The target is the FlgN protein of Sulfobacillus: MNEFDALMHHLMTLETLTEQKIDAATSRDTSRLVQLLQEELDPLNYINQHLLDLATLSQAQRKIIGQHAMRWQERTQFLHDVLQTQLGYCDFVRMLMGDTRAQALNMDL

The starting antibody Fv, numbered sequentially along each chain: VH: QVQLQQSGPRLVRPSQTLSLTCAISGDSVTKRFVEWSWIRQSPSRGLEWLGRTYYNGGVNNYYAVSVKSRITVNPDTSRNQFTLQLNSVTPEDTALYYCARGGFFFWLLGALDYWGQGTLVTVSS VL: QSALTQPASVSGSPGQSITISCTGTSSDVGGLSLISWYQQHPDKAPKVLLYDIDERPSGVSSRFSGSKSGNTASLTISGLQAEDQADYHCSSFGSNGEEVFGGGTKLTVL

Backbone model:
Amino acid sequence: MNEFDALMHHLMTLETLTEQKIDAATSRDTSRLVQLLQEELDPLNYINQHLLDLATLSQAQRKIIGQHAMRWQERTQFLHDVLQTQLGYCDFVRMLMGDTRAQALNMDL
Amino acid sequence: QVQLQQSGPRLVRPSQTLSLTCAISGDSVTKRFVEWSWIRQSPSRGLEWLGRTYYNGGVNNYYAVSVKSRITVNPDTSRNQFTLQLNSVTPEDTALYYCARGGFFFWLLGALDYWGQGTLVTVSS
Amino acid sequence: QSALTQPASVSGSPGQSITISCTGTSSDVGGLSLISWYQQHPDKAPKVLLYDIDERPSGVSSRFSGSKSGNTASLTISGLQAEDQADYHCSSFGSNGEEVFGGGTKLTVL
């Protein structure tokens, strides 16, 4: 799998997981939300470890990745807003359970 | 919202270590997909990138070859800041020093979108 | 010493369009990937105008545009205004992951 396909695969996985997190938050399904936060750790780590691959891509490829990344960030912000409105910040942190999941969410927001 | 506030001495003697601090507000030094850089500016060399640090479960650093043997950039997660140490300075290290935030993934693909106010450091006896 | 070459100065009159070039001359700059442009007024830190050749951050005027042809990236400022008088810097990543800045261009608005 070339660098573009690998970055796109993990980014699309993050987009899918974020939509599932929004569904879990809206449904107040705490255990599913926690599971989804754990599932996104590997895609997040992959992208972070391969950031320099962006410099090796074409501008057209970077624009495609950028469009997906912006959509993902927008949906992550929406999830943050839903959780702030429904659960309050303190309850949200308690729900995340552990520093790795809380740190991953903090980085995305 | 994001602000970078620099501090450190403005006069350093040759052979000593230059130390500068960049305090971050409105963001976190451990934020993923964001890097924290030091840049300097002088009339003879213009803008010169020195190095960056980013956090991915641990500290990751990358330094310009021209200063690699003398430079250290350290994040301080407890104070939400990062530091520059440049050893064995000479008058050629006299410059206006900046800290800056960069992003590789979001909307800024490698660009430095927030800068500190600048610290003019003179290396002289 | 810079692997990115910019003209030392350019000038233009209000309302005109001007272009500032940034040319890569070294293999360690690669084909000018991830080109960024910065504006710097006297006694101020640089401010990003463009990234990845032609992308404009939020809040940057559409009068600033970018392009690339071969080993030359260009910043174009249309509808030149007095406040555009500043230094302009290009930057890119080298093949080794180092960030490299051009020498800078002083724009004078006549």
């Amino acid at each position: 799998m070339n660098e573009f396909d690998a970055l796109m695969h993990h980014l699309m996985t993050l987009e899918t997981l974020t939509e599932q997190k929004i569904d879990a938050a809206t449904s107040r399904d705490t255990s599913r939300l926690v599971q989804l936060l754990q599932e996104e750790l590997d895609p997040l780590n992959y992208i972070n470890q391969h950031l320099l691959d962006l410099a090796t891509l074409s501008q057209a490829q970077r624009k495609i990745i950028g469009q997906h990344a912006m959509r993902w960030q927008e949906r992550t912000q929406f999830l943050h807003d839903v959780l702030q409105t429904q659960l309050g910040y303190c309850d949200f942190v308690r729900m995340l359970m552990g520093d790795t999941r809380a740190q991953a969410l903090n980085m995305d927001l | 919202q994001v602000q970078l506030q620099q501090s450190g001495p403005r006069l350093v003697r040759p052979s000593q270590t230059l130390s500068l601090t960049c305090a971050i507000s409105g963001d976190s030094v451990t934020k993923r997909f964001v890097e924290w850089s030091w840049i300097r500016q002088s009339p003879s060399r213009g803008l010169e990138w020195l190095g960056r640090t980013y956090y991915n479960g641990g500290v990751n650093n990358y330094y310009a070859v021209s200063v690699k043997s003398r430079i250290t950039v350290n994040p301080d997660t407890s104070r939400n800041q990062f530091t520059l140490q440049l050893n064995s300075v000479t008058p050629e290290d006299t410059a206006l020093y900046y800290c800056a935030r960069g992003g590789f993934f979001f909307w800024l693909l490698g660009a430095l979108d927030y800068w500190g106010q600048g610290t003019l450091v003179t290396v002289s006896s | 010493q810079s692997a990115l070459t910019q003209p030392a100065s350019v000038s233009g009159s209000p309302g005109q369009s001007i272009t500032i070039s940034c040319t890569g001359t070294s293999s360690d700059v690669g084909g000018l990937s991830l080109i960024s442009w910065y504006q710097q007024h006297p006694d101020k830190a640089p401010k990003v105008l463009l990234y990845d050749i032609d992308e404009r951050p939020s809040g940057v005027s559409s009068r600033f545009s970018g392009s690339k042809s071969g080993n030359t990236a260009s910043l174009t400022i249309s509808g030149l205004q007095a406040e555009d008088q500043a230094d302009y810097h290009c930057s890119s990543f080298g093949s080794n992951g180092e960030e490299v800045f051009g020498g800078g261009t002083k724009l004078t608005v006549l």

All structures and effects on binding here are computed, not measured.

Q: VH Arg32 grazes target Asn48, VH Phe105 nestles among target Leu11, Ile47, Leu51, Leu54 and Ala69, and VL Ser33 brushes target Ala55. What follows from swapping VH arginine 32 to isoleucine, VH phenylalanine 105 to tryptophan and VL serine 33 to alanine?

A: Predicted affinity is about unchanged, so the starting design remains the parent. In a shifted pose, VH Ile32 reaches target Trp72, Gln73 and Thr76, and VL Ala33 meets target Ala55. VH Trp105 keeps only target Leu51 and Leu54, so gains and losses may cancel.

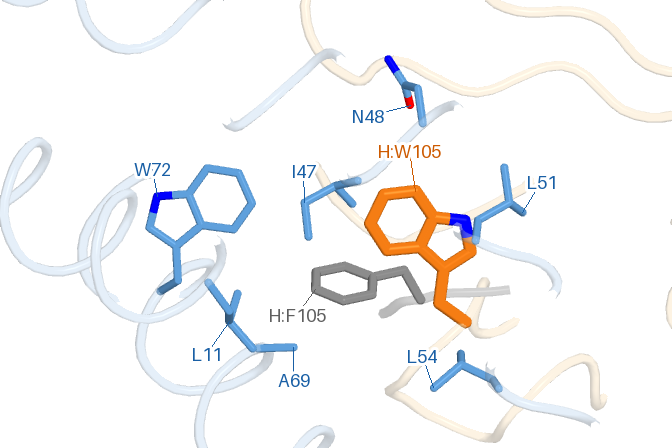
VH phenylalanine 105 to tryptophan near target Leu51 and Leu54, with the old side chain gray, the new orange and the target blue. In every panel, a dashed line is a polar contact in that particular model; a bond that most other predictions lack is treated as absent in the text.

Q: VH Phe104 covers target Leu51 and Leu52, VL Leu34 contacts target Ala55 and Arg62, and VL Asp54 pairs with target Lys63. What about VH phenylalanine 104 to methionine, VL leucine 34 to phenylalanine and VL aspartate 54 to lysine?

A: The calculation disfavors this variant and cannot place it reliably. Putting lysine opposite lysine may turn attraction into repulsion.

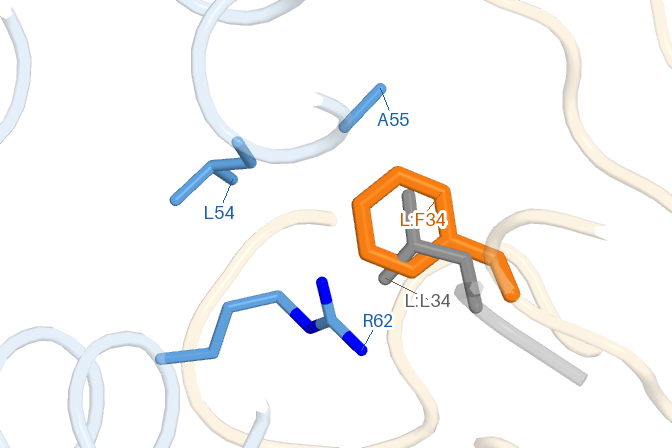
VL leucine 34 to phenylalanine near target Ala55 and Arg62.

Q: VH Lys31 has no steady contact, while VL Asp52 forms a salt bridge with target Arg62 and a backbone hydrogen bond with target Gln59. How do VH lysine 31 to tyrosine, VL leucine 34 to tyrosine and VL aspartate 52 to threonine fare?

A: Predicted affinity decreases sharply. The pose is uncertain, but neutral threonine cannot sustain the salt bridge, a plausible cost.

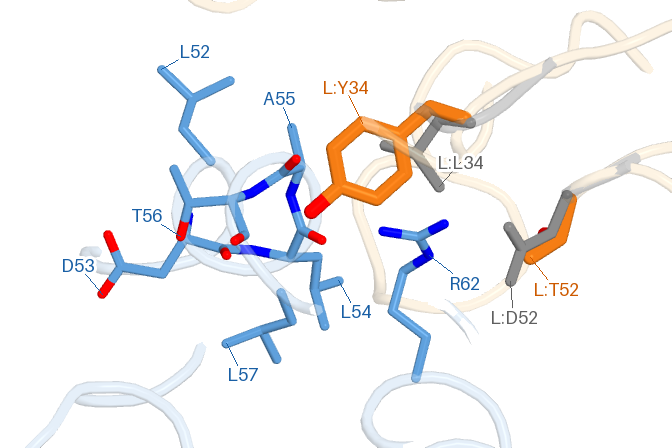
VL leucine 34 to tyrosine and aspartate 52 to threonine, overlaid on the parent's pose near target Ala55 and Arg62.

Q: At positions already met, what of VH lysine 31 to leucine, VL serine 33 to tyrosine and VL aspartate 52 to tyrosine?

A: The predicted effect is strongly negative, with no dependable pose. Aromatic bulk apparently cannot replace the charge facing target Arg62.

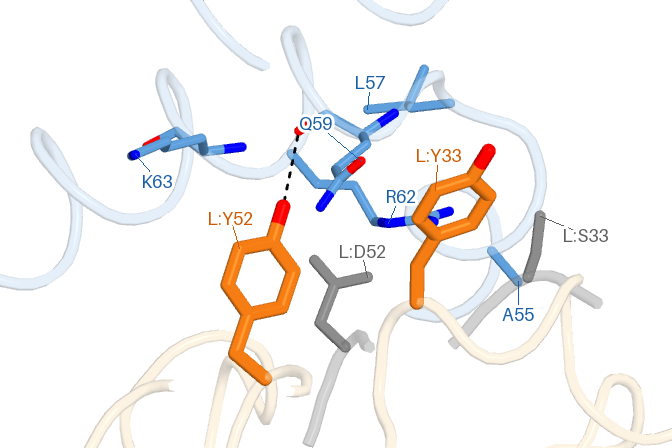
VL serine 33 and aspartate 52, each to tyrosine, near target Ala55, Gln59 and Arg62.

Q: VL Gly30 and Gly31 lack steady contacts, unlike nearby VL Leu34. Suppose the VL swaps are glycine 30 to glutamate, glycine 31 to serine and leucine 34 to isoleucine?

A: Predicted affinity increases, and this variant becomes the parent. VL Ile34 retains target Ala55 and Arg62, the other two remain unengaged, and VH Phe106 gains target Gln73. The loops may settle differently, but the contacts single out no swap.

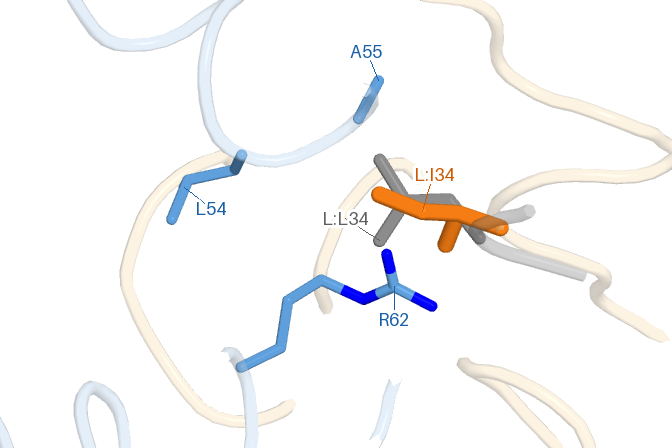
VL leucine 34 to isoleucine near target Ala55 and Arg62.

Q: VH Asn56 hydrogen-bonds to target Asn48, and VH Phe105 fills a hydrophobic patch. What comes of VH asparagine 56 to glutamine, VH phenylalanine 105 to alanine and VL aspartate 52 to glycine?

A: The calculation strongly disfavors them and leaves the pose unresolved. Removing both a packed ring and the salt bridge probably costs too much.

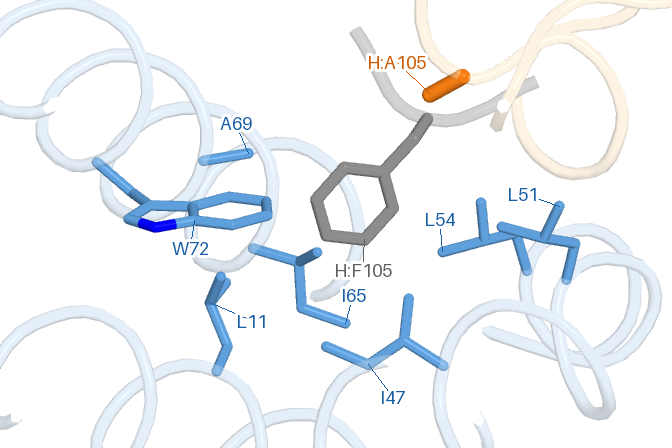
VH phenylalanine 105 to alanine, overlaid on the parent's pose near target Ile47, Leu51 and Ala69.

Q: VH Leu109 leans on target Arg62, and VL Asp54 engages target Gln59 and Lys63. What about VH phenylalanine 105 to tyrosine, VH leucine 109 to phenylalanine and VL aspartate 54 to tyrosine?

A: Predicted affinity decreases greatly, and no clear pose emerges. A hydroxyl in the hydrophobic patch and a lost charge pair are possible causes.

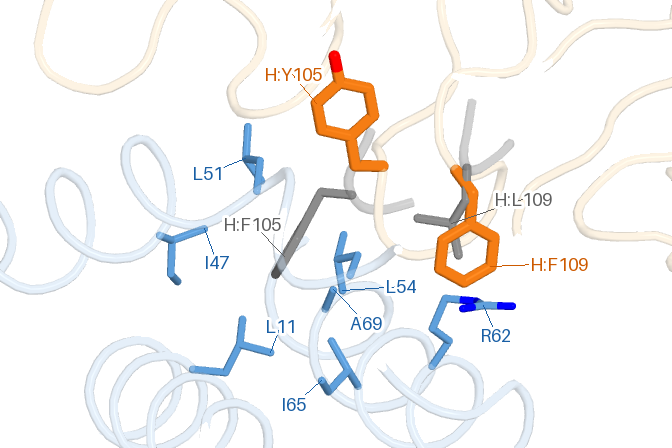
VH phenylalanine 105 to tyrosine and leucine 109 to phenylalanine near target Leu51 and Arg62.

Q: VL Ile34 rests against target Ala55 and Arg62, while VL Asn96 and Glu98 have no steady partners. How do VL isoleucine 34 to valine, asparagine 96 to aspartate and glutamate 98 to isoleucine fare?

A: The predicted effect is roughly neutral, and the parent stays. VL Asp96 grazes target Leu52, while the shorter VL Val34 loses target Arg62, a loss that seems tolerable.

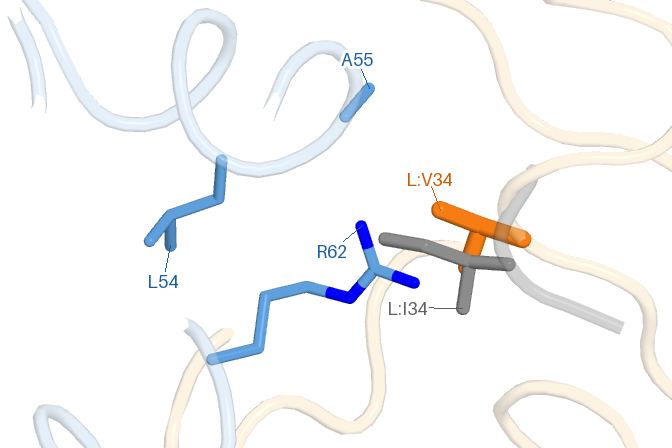
VL isoleucine 34 to valine near target Ala55 and Arg62.

Q: VL Ile53, next to the salt bridge, touches target Gln59. What if VL isoleucine 34 to valine comes with VL aspartate 52 to tyrosine and isoleucine 53 to leucine?

A: This variant is heavily disfavored by the calculation and has no reliable pose. Since valine was tolerated earlier, the missing aspartate is the likelier cause.

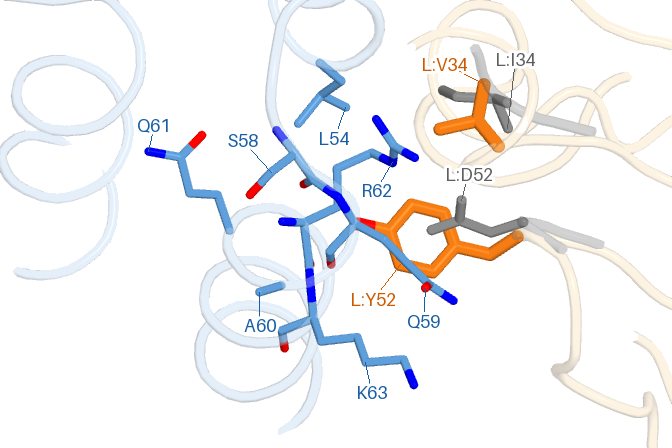
VL aspartate 52 to tyrosine and isoleucine 34 to valine, overlaid on the parent's pose near target Gln59 and Arg62.

Q: VH Phe104 lies against target Leu51, and VL Gly94 skims target Ala55. What follows from VH phenylalanine 104 to isoleucine, VL isoleucine 53 to leucine and VL glycine 94 to serine?

A: Predicted affinity decreases. VH Ile104 and VL Leu53 scarcely reach target Leu51 and Gln59, respectively, and VL Phe93 loses target Leu52. Looser packing probably explains the decline.

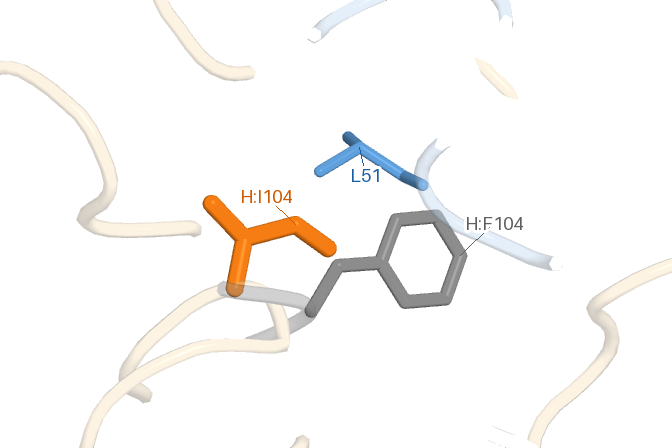
VH phenylalanine 104 to isoleucine near target Leu51.

Q: VH Phe33 contacts target Ile47, Leu51 and Trp72, while VH Glu35 has no steady partner. What about VH phenylalanine 33 to tyrosine, VH glutamate 35 to phenylalanine and VL glutamate 98 to isoleucine?

A: The predicted effect is strongly positive, making this the parent. VH Tyr33 keeps target Leu51 and Trp72 and hydrogen-bonds to target Asn48, VH Phe35 brushes target Leu52, and VL Ile98 stays unengaged. The pose shifts, moving VH Phe104 onto target Ala69, Met70 and Gln73. Both the new bond and the repacking may help, though no swap is isolated.

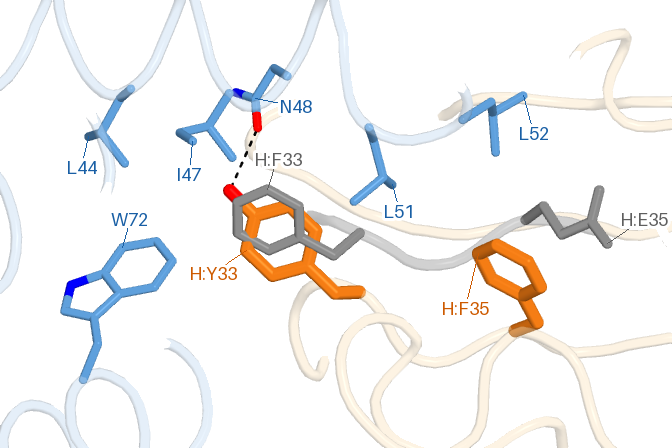
VH phenylalanine 33 to tyrosine and glutamate 35 to phenylalanine near target Asn48, Leu52 and Trp72.

Q: VL Asp52 and Glu55 pair with target Arg62 and Lys63, and VL Ser95 skims target Leu52, Ala55 and Thr56. What of VL aspartate 52 to lysine, glutamate 55 to threonine and serine 95 to alanine?

A: Predicted affinity decreases steeply, leaving the pose uncertain. The target's basic patch loses two acidic partners and probably repels the lysine.

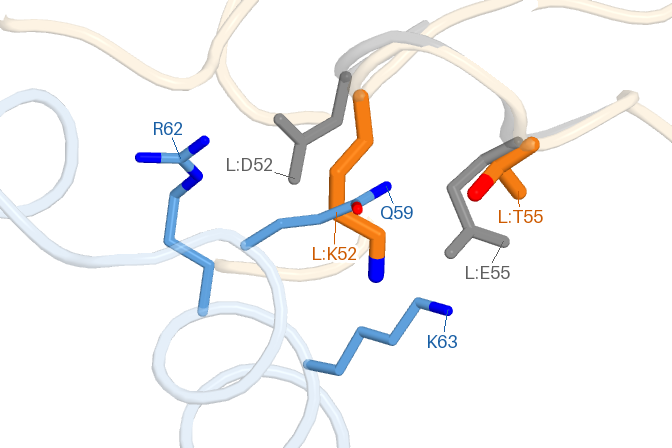
VL aspartate 52 to lysine and glutamate 55 to threonine, overlaid on the parent's pose near target Arg62 and Lys63.

Q: VH Tyr33 bonds to target Asn48, and VL Gly97 grazes target Leu52. How do VH tyrosine 33 to methionine, VL aspartate 52 to tyrosine and VL glycine 97 to arginine fare?

A: The calculation strongly disfavors the combination and finds no trustworthy pose. Losing the hydroxyl and the salt bridge together could account for that.

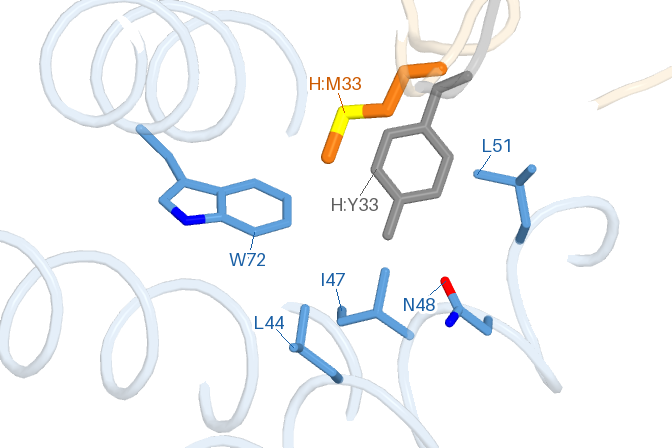
VH tyrosine 33 to methionine, overlaid on the parent's pose near target Asn48 and Trp72.

Q: VH Leu109 still rests on target Arg62. What comes of VH tyrosine 33 to asparagine, VH leucine 109 to valine and VL serine 95 to tyrosine?

A: The predicted effect is very negative. VH Asn33 still bonds to target Asn48 but loses target Trp72, and VH Val109 disengages. VL Tyr95 settles against target Ala55 and Thr56, apparently without offsetting the lost packing.

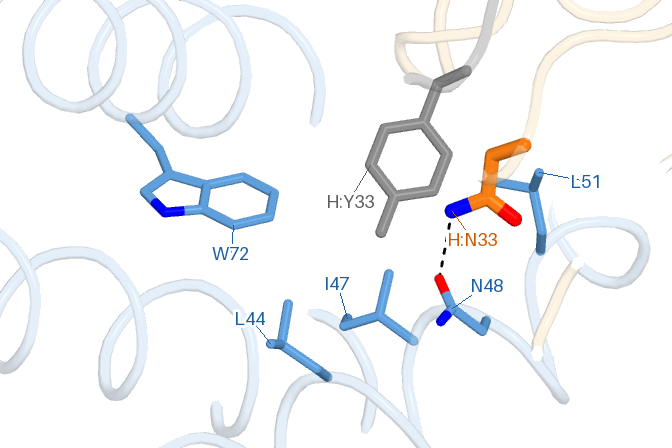
VH tyrosine 33 to asparagine near target Asn48, Leu51 and Trp72.

Q: VH Phe104 covers target Ala69, Met70 and Gln73, while VL Ile53 now just brushes target Gln59. What about VH phenylalanine 104 to alanine, VH leucine 109 to valine and VL isoleucine 53 to aspartate?

A: Predicted affinity decreases sharply. VL Asp53 gains a salt bridge to target Arg62, but VH Ala104 only grazes target Leu51 and Leu54, and VH Val109 again loses contact. Extra charge seemingly cannot replace hydrophobic bulk.

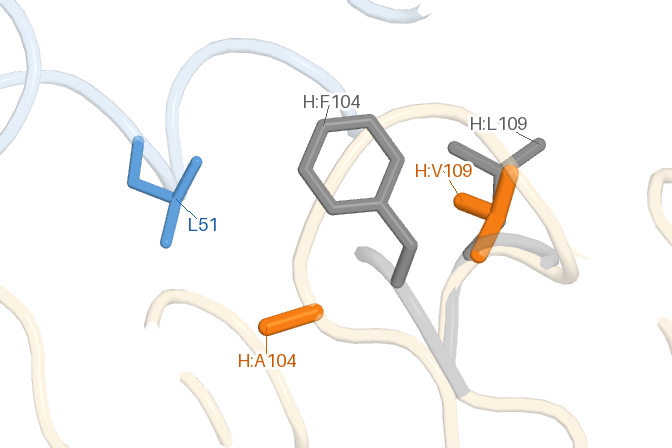
VH phenylalanine 104 to alanine and leucine 109 to valine near target Leu51, with the parent overlaid on the variant's pose.

The best design overall carries VH Tyr33 and Phe35 with VL Glu30, Ser31, Ile34 and Ile98, and its predicted affinity is far above that of the start: VH: QVQLQQSGPRLVRPSQTLSLTCAISGDSVTKRYVFWSWIRQSPSRGLEWLGRTYYNGGVNNYYAVSVKSRITVNPDTSRNQFTLQLNSVTPEDTALYYCARGGFFFWLLGALDYWGQGTLVTVSS VL: QSALTQPASVSGSPGQSITISCTGTSSDVESLSIISWYQQHPDKAPKVLLYDIDERPSGVSSRFSGSKSGNTASLTISGLQAEDQADYHCSSFGSNGIEVFGGGTKLTVL

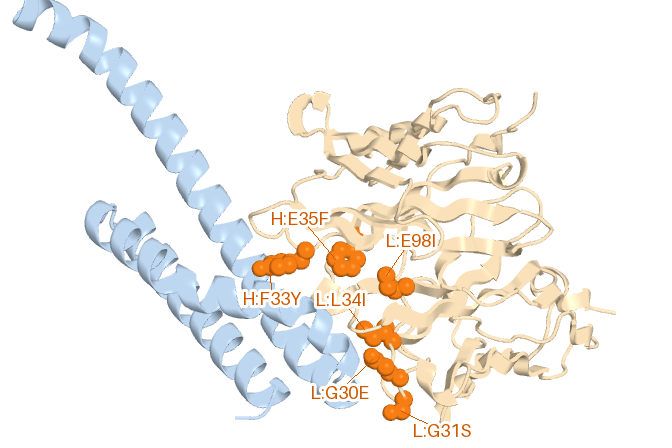
The final complex, with the target pale blue, the binder pale orange and the changed side chains as orange spheres.

The predictions favor large hydrophobic side chains against the target's helices: VH Phe104, Phe105, Phe106 and Trp107 together cover target Ile47, Leu51, Leu54, Ala69 and Met70. At VH 33 they favor tyrosine, which offers both a ring for target Trp72 and a hydrogen bond for target Asn48. Aliphatic VH Leu109 and VL Ile34 suit the surface around target Arg62.

They also favor acidic VL Asp52, Asp54 and Glu55 facing target Gln59, Arg62 and Lys63. Every variant lacking VL Asp52 is strongly disfavored, although each carries other swaps too. With that same caveat, the predictions argue against positive charge in this loop, aromatics at VL 34, and smaller side chains at VH 33, 104, 105 or 109.